Mutations in a minibinder against an archaeal DUF86 domain-containing protein

A phenylalanine projecting from a helix marks the site examined on the target, a DUF86 domain-containing protein from Archaea. Near it lie tyrosines, charged side chains and a hydrophobic loop. All structures and effects on binding were computed by a predictive model, and none was measured.

Target sequence: MRFNMKRKDQYSRKLEFIIDKISILPDNIEENIFYIDALFYRLQVSINVAMDVIAMLCKDLGITVRDDYSNIDDLESLNIFQKDLLKHLRRLNGLRNVLVHRYNKIEEERIIQEKKNFVDNLKKFVKDVEKVINERLQLSK

Starting sequence of the 77-residue minibinder: GAEDVDVDALSLDELMAFFHRYKDTPELKRSKRLRRRAKRAFRRYLAGATTEGEEFLATYALDLLQYIDEAADAANQ

Predicted starting complex, target first:
């Protein structure tokens, strides 16, 4: 029980981190360099933590942890997540280079235009992971 | 340099410009005093924020300053 509670706390802290980073992304402020910096930072760290959660899920489900795309593919094969979510996670993981390096202006504009969709996908990821943790991992008490 | 800037006297726009200029620099990483002063200034603006934009920018700066503090503390161990 204490080991399970510690692991559940580790998941919860990471999921709360994601929500905290994306919960104050207002749709109605003027875009400027500071806004873009803040948006990209929050998306970047949220995606990084989401990939960490995916790796933790692989380990806890008995799957060998590999690179981020491979971990997503392996979880998809278990059919415990909705397929649209895993498609969205691959898109989010693919944004990491653009968010960090900032030298592809066309891709930056696409991220800005689609920011609400990326936020909604991260929120859905958090909800779906909470469900899997509660239904699959807590049953072993 | 950055140590000479009176961050407590800056407007939010000036504080954001200061932060944007220094956020990736060794000066900000090396000076806990400067980071503490910047945090205090951003907390003041966050407490008085009247728009979502002000809140969004101030919390971004505070989050990054806290990350730098934690990285600096880990490096000293």
């Amino acid at each position: 029980m204490r080991f399970n509670m510690k692991r559940k706390d580790q998941y919860s802290r990471k999921l709360e981190f994601i929500i905290d980073k994306i919960s104050i992304l207002p749709d109605n402020i003027e875009e400027n360099i500071f806004y873009i910096d803040a948006l990209f930072y929050r998306l970047q760290v949220s995606i990084n933590v989401a990939m960490d959660v995916i790796a933790m899920l692989c380990k806890d489900l008995g799957i060998t942890v590999r690179d981020d795309y491979s971990n997503i593919d392996d979880l998809e094969s278990l059919n415990i997540f909705q397929k649209d979510l895993l498609k969205h996670l691959r898109r989010l993981n693919g944004l990491r280079n653009v968010l960090v390096h900032r030298y592809n202006k066309i891709e930056e504009e696409r991220i800005i235009q689609e920011k609400k969709n990326f936020v909604d996908n991260l929120k859905k990821f958090v909800k779906d992971v909470e469900k899997v943790i509660n239904e699959r991992l807590q049953l072993s008490k | 340099g950055a140590e000479d800037v009176d961050v407590d006297a800056l407007s939010l726009d000036e504080l954001m410009a200061f932060f944007h200029r220094y956020k990736d620099t060794p000066e900000l990483k090396r000076s806990k005093r400067l980071r503490r002063r910047a945090k205090r200034a951003f907390r003041r603006y966050l407490a008085g924020a009247t728009t979502e934009g002000e809140e969004f920018l101030a919390t971004y700066a505070l989050d990054l300053l806290q990350y730098i503090d934690e990285a600096a503390d880990a490096a000293n161990q």

The binder initially met the target's Phe34 and Asp37 with its first helix, while its fourth helix lay across target residues from Lys21 to Arg42. Each round altered the best design so far and was compared with it.

Round 1 changed Asp13 to Glu in the binder's first helix, where the aspartate grazed target Phe34. In this variant, the binder's predicted hold on the target was stronger, and the mutation was kept. Glu13 also only grazed Phe34, and binder Asp63 lost its salt bridge to target Arg42, so the contacts did not explain the gain.

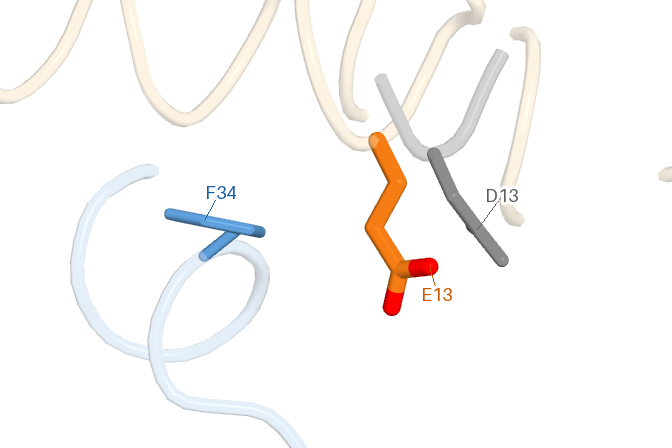
Asp13 to Glu beside target Phe34, with the old side chain in gray, the new one in orange and target residues in blue. The close-ups each come from a single predicted structure, whose polar contacts are dashed; the text follows the consensus of the predictions, so the two can differ.

Round 2 changed His20 to Trp in the same helix, where the histidine lay against target Phe34 and hydrogen-bonded to target Asp37. The mutation severely compromised predicted affinity. The variant could not be placed reliably on the target, perhaps because the larger indole could not reproduce the histidine's fit and hydrogen bond.

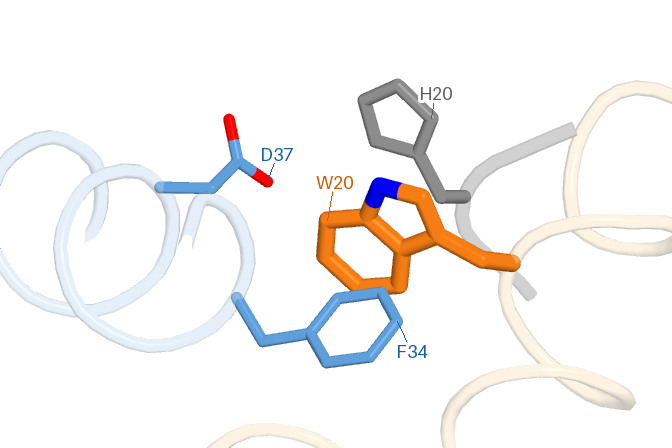
His20 to Trp, with target Phe34 and Asp37.

Round 3 changed Asp63 to Ile in the binder's fourth helix. The aspartate formed a salt bridge with target Lys21 and rested against target Tyr41. Our calculations indicated that the mutation strongly disfavored complex formation. No dependable bound arrangement emerged, plausibly because a hydrocarbon side chain left the lysine without its countercharge.

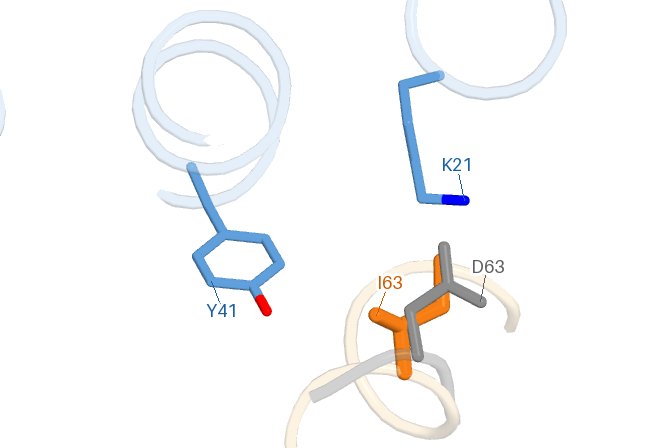
Asp63 to Ile, with target Lys21 and Tyr41.

Round 4 changed Tyr67 to Glu, one turn further along, where the tyrosine made no consistent target contact. With Glu67 in place, predicted binding was stronger than for the best design so far, and the mutation was carried forward. The glutamate packed against target Tyr41 and hydrogen-bonded to it, which probably accounted for the gain.

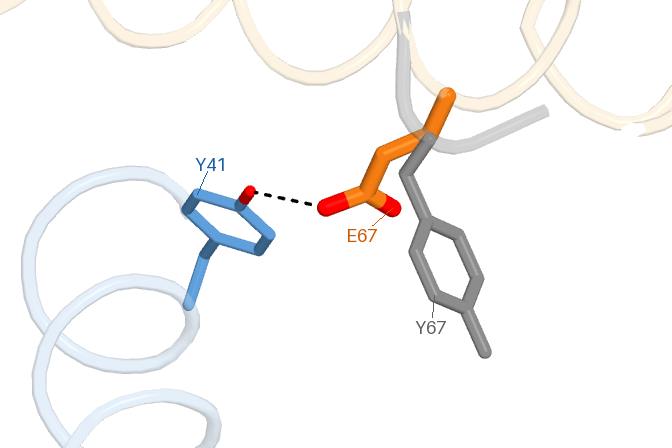
Tyr67 to Glu, with target Tyr41.

Round 5 modeled Glu67 to Asp, shortening this new partner of target Tyr41, and the change appeared to impair binding. Asp67 kept the hydrogen bond but lost the packing, suggesting that glutamate's extra methylene supplied useful contact with the ring.

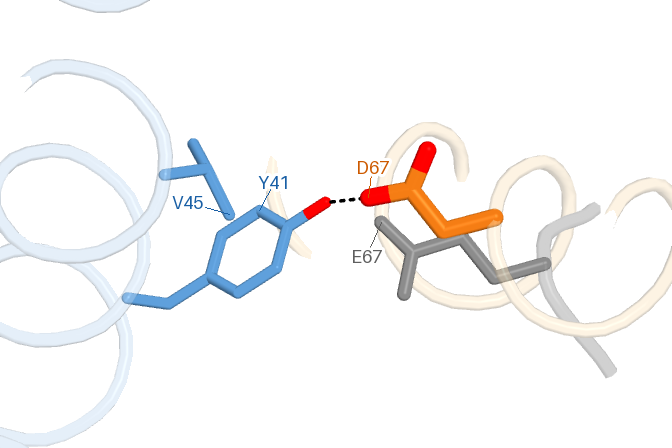
Glu67 to Asp, with target Tyr41 and Val45.

Round 6 changed binder Glu13 to Arg, reversing a charge at the fringe of target Phe34. In this variant, the computed hold on the target was weaker. Arg13 remained just as peripheral, while binder Phe56 lost contact with target Leu39. The effect may have been indirect, since the local contacts offered no explanation.

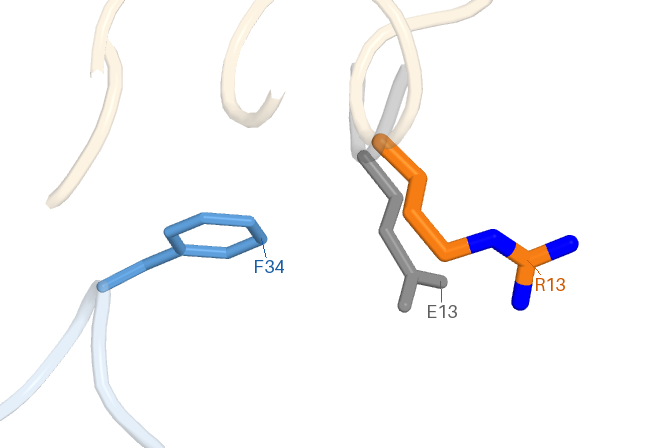
Glu13 to Arg, with target Phe34.

Round 7 changed Glu55 to Val in the binder's fourth helix, where the glutamate lay against Ile24 of the target's loop. The mutation boosted predicted affinity and was retained. Val55 touched the same isoleucine, and a compact nonpolar group presumably suited that neighbor better than a carboxylate did.

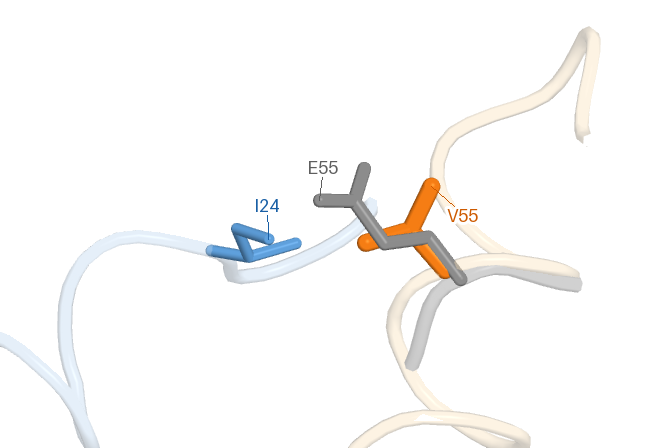
Glu55 to Val, with target Ile24.

Round 8 changed Met16 to Tyr in the binder's first helix, where the methionine rested on target Phe34. Our calculations indicated that this strongly disfavored complex formation. Tyr16 still met Phe34, so the contacts alone did not explain the loss, although a rigid, hydroxyl-bearing ring may have fitted less well than flexible methionine.

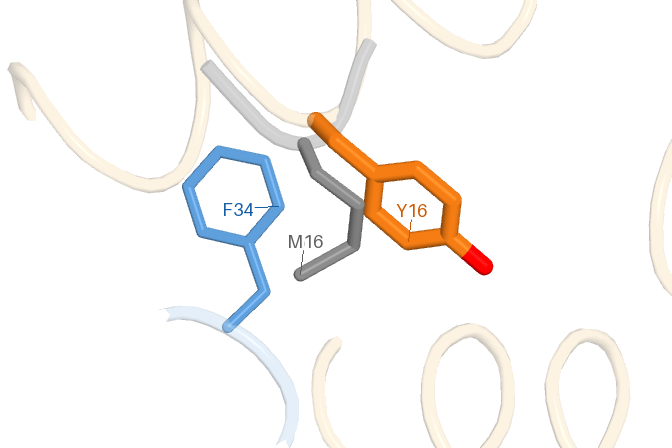
Met16 to Tyr, with target Phe34.

Round 9 changed Tyr60 to Gln in the binder's fourth helix, where the tyrosine covered target Asp37, Ala38 and Tyr41. With Gln60 in place, predicted binding was much weaker than for the best design so far. The glutamine hydrogen-bonded to target Arg42 but packed only against Ala38. Neighboring contacts rearranged, with binder Asp63 regaining its salt bridge to Arg42 and binder Val55 leaving target Ile24. The new interactions apparently could not replace the ring's broad surface.

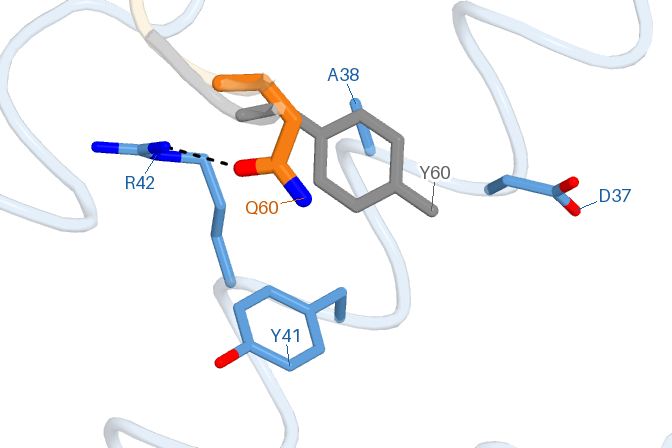
Tyr60 to Gln, with target Asp37, Ala38, Tyr41 and Arg42.

Round 10 modeled Gly53 to Ile in the same helix, where the glycine skimmed target Pro26 and Tyr35, and the change appeared to impair binding. Ile53 brushed those residues and target Glu30, but binder Val55, Phe56 and Leu57 lost contact with target Ile24, Ile29 and Tyr35, respectively. The added bulk probably wedged the surfaces apart.

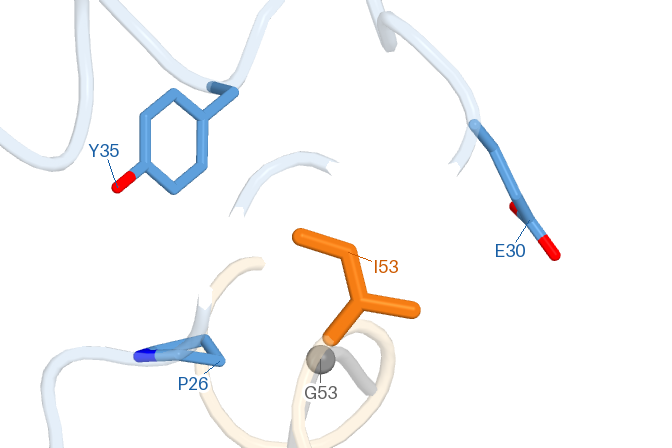
Gly53 to Ile, with target Pro26, Glu30 and Tyr35.

Round 11 combined Thr59 to Gln with Leu64 to Val, both in the binder's fourth helix. The threonine hydrogen-bonded to target Arg42, and the leucine lay against target Tyr41. In this variant, the predicted hold on the target was much stronger, and both mutations were kept. Gln59 only grazed Arg42, while Val64 still packed against Tyr41. These contacts did not explain the gain, and neither mutation was tested alone.

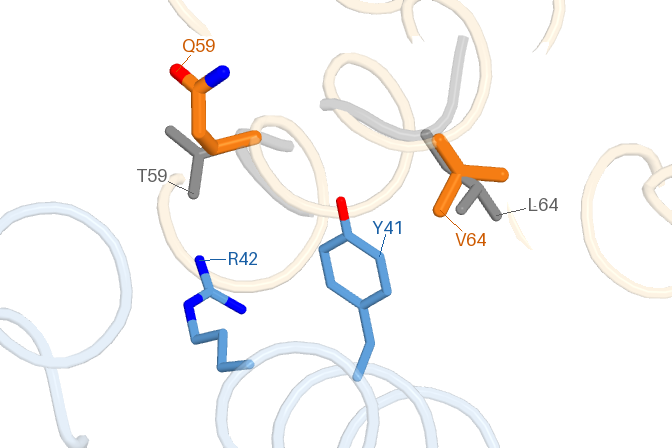
Thr59 to Gln and Leu64 to Val, with target Tyr41 and Arg42.

Round 12 changed Leu57 to Glu in the same helix, where the leucine nestled against target Phe34 and Tyr35. The mutation severely compromised predicted affinity. The model found no reliable complex, consistent with the cost of burying a charge against aromatic rings.

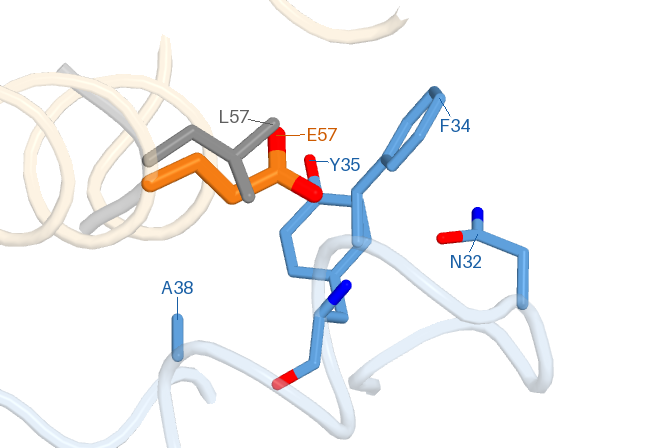
Leu57 to Glu, overlaid on the earlier design's pose, with target Asn32, Phe34, Tyr35 and Ala38.

Round 13 changed binder Leu57 to Met at the same aromatic patch. Our calculations indicated that this disfavored complex formation. Met57 preserved the contacts with target Phe34 and Tyr35, so leucine's advantage may have lain in its branched shape or lower flexibility.

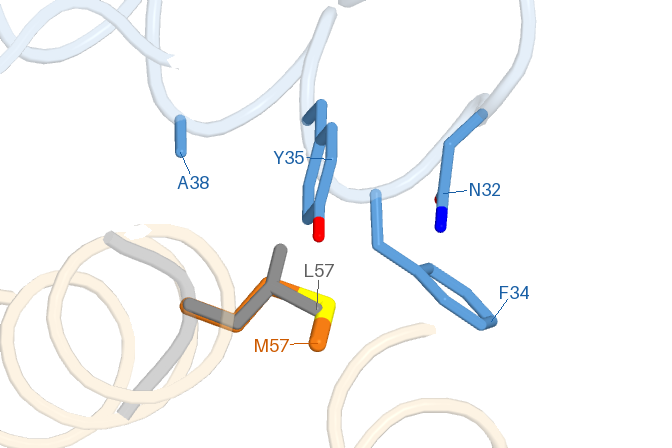
Leu57 to Met, with target Asn32, Phe34, Tyr35 and Ala38.

Round 14 combined Gly1 to Ser, at the binder's amino terminus, with Ala72 to Asp in its fourth helix. Neither original residue consistently touched the target. With both mutations in place, predicted binding was about the same as for the best design so far, and they were not kept. The new residues also lacked steady target contacts, which likely explained the neutral result.

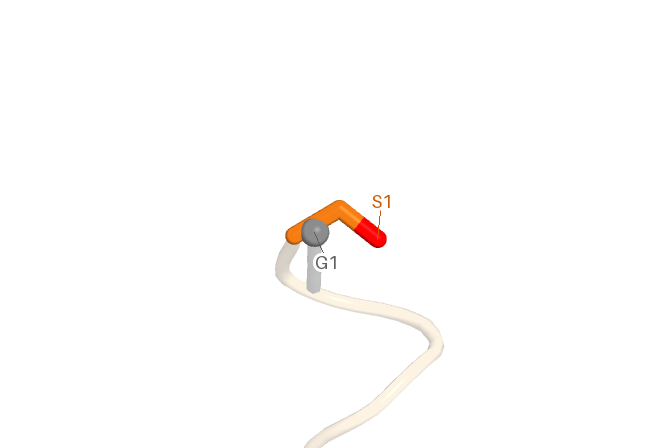
Gly1 to Ser, with no target residue near enough to be drawn.

Round 15 modeled binder Val55 to Phe, enlarging a side chain that rested on target Ile24, and the change appeared to impair binding greatly. Phe55 made no lasting target contact, suggesting that the ring could not settle where valine had fitted.

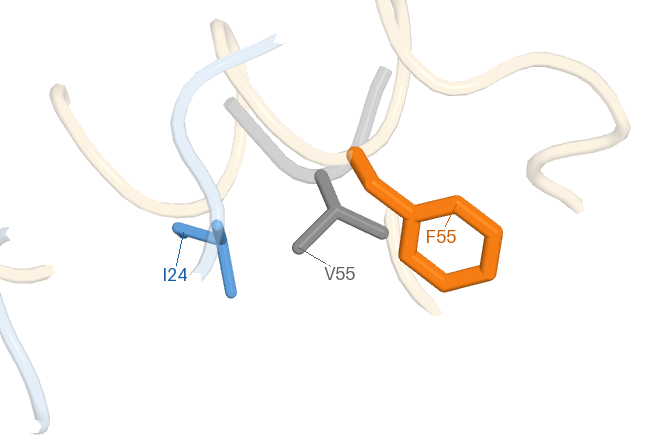
Val55 to Phe, with target Ile24.

Round 16 changed the adjacent Phe56 to Leu. The phenylalanine packed among target Ile24, Pro26, Ile29, Tyr35, Ala38, Leu39 and Arg42, and made a backbone hydrogen bond with Arg42. In this variant, the predicted hold on the target was much weaker. Leu56 reached only Ile24, Tyr35 and Ala38, and binder Glu52 lost contact with Ile24, although binder Asp63 regained its salt bridge to Arg42. Leucine was probably too small to fill the pocket between the target's loop and helix.

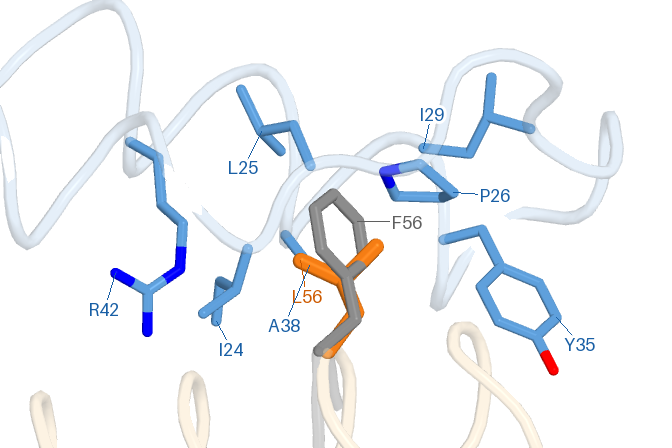
Phe56 to Leu, with target Ile24, Leu25, Pro26, Ile29, Tyr35, Ala38 and Arg42.

Round 17 changed binder Tyr60 to Arg, replacing the ring that lay over target Asp37, Ala38 and Tyr41. The mutation severely compromised predicted affinity. The binder's position on the target became uncertain. As with glutamine, loss of aromatic packing was a likely cause, possibly compounded by positive charge near target Lys21 and Arg42.

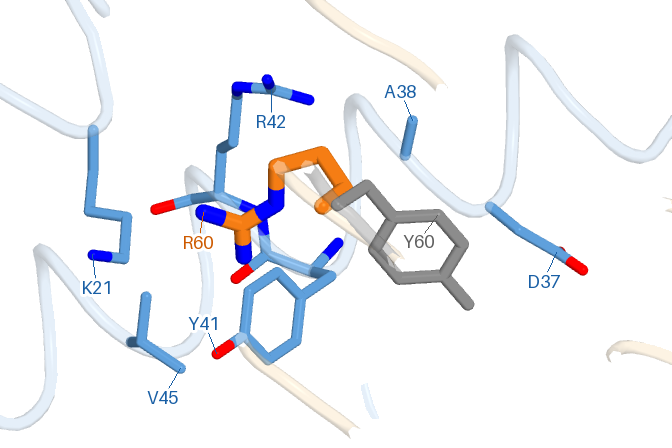
Tyr60 to Arg, overlaid on the earlier design's pose, with target Lys21, Asp37, Ala38, Tyr41, Arg42 and Val45.

The best design overall came from round 11 and carried Asp13 to Glu, Glu55 to Val, Thr59 to Gln, Leu64 to Val and Tyr67 to Glu. Its predicted binding was much stronger than that of the starting design, and its interface was modeled with confidence.

Final sequence: GAEDVDVDALSLEELMAFFHRYKDTPELKRSKRLRRRAKRAFRRYLAGATTEGEVFLAQYALDVLQEIDEAADAANQ

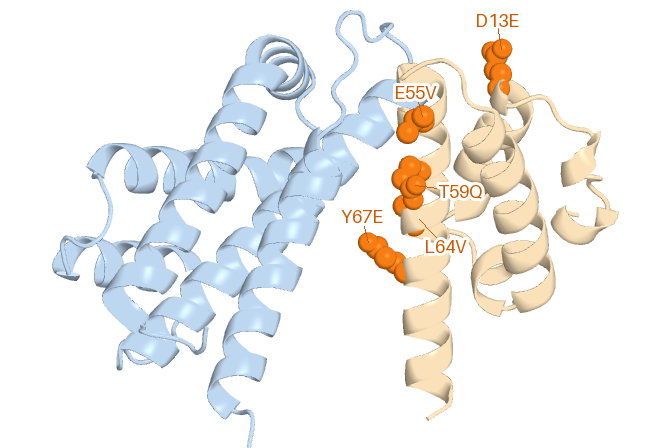
The final complex, with the target in pale blue, the binder in pale orange and side chains that differ from the start as orange spheres.

Taken together, the predictions favored a binder with a closely fitted hydrophobic center: Phe56 in the pocket between the target's loop and helix, Tyr60 over target Asp37, Ala38 and Tyr41, and Leu57 against target Phe34 and Tyr35. Around target Phe34, they preferred flexible Met16 and hydrogen-bonding His20 to bulkier aromatics. Beside the target's loop they favored small residues, with glycine at binder position 53 and nonpolar valine at 55.

At the polar edge, the predictions favored acidic binder residues, with Asp63 pairing with target Lys21 and Glu67 long enough both to pack against and hydrogen-bond to target Tyr41. Binder Glu13 and the combination of Gln59 with Val64 were also preferred, for reasons the contacts left open. The calculations argued against adding bulk at binder positions 16, 20, 53 or 55, placing a charge at 57, removing the charge at 63, or giving up the aromatic rings at 56 and 60.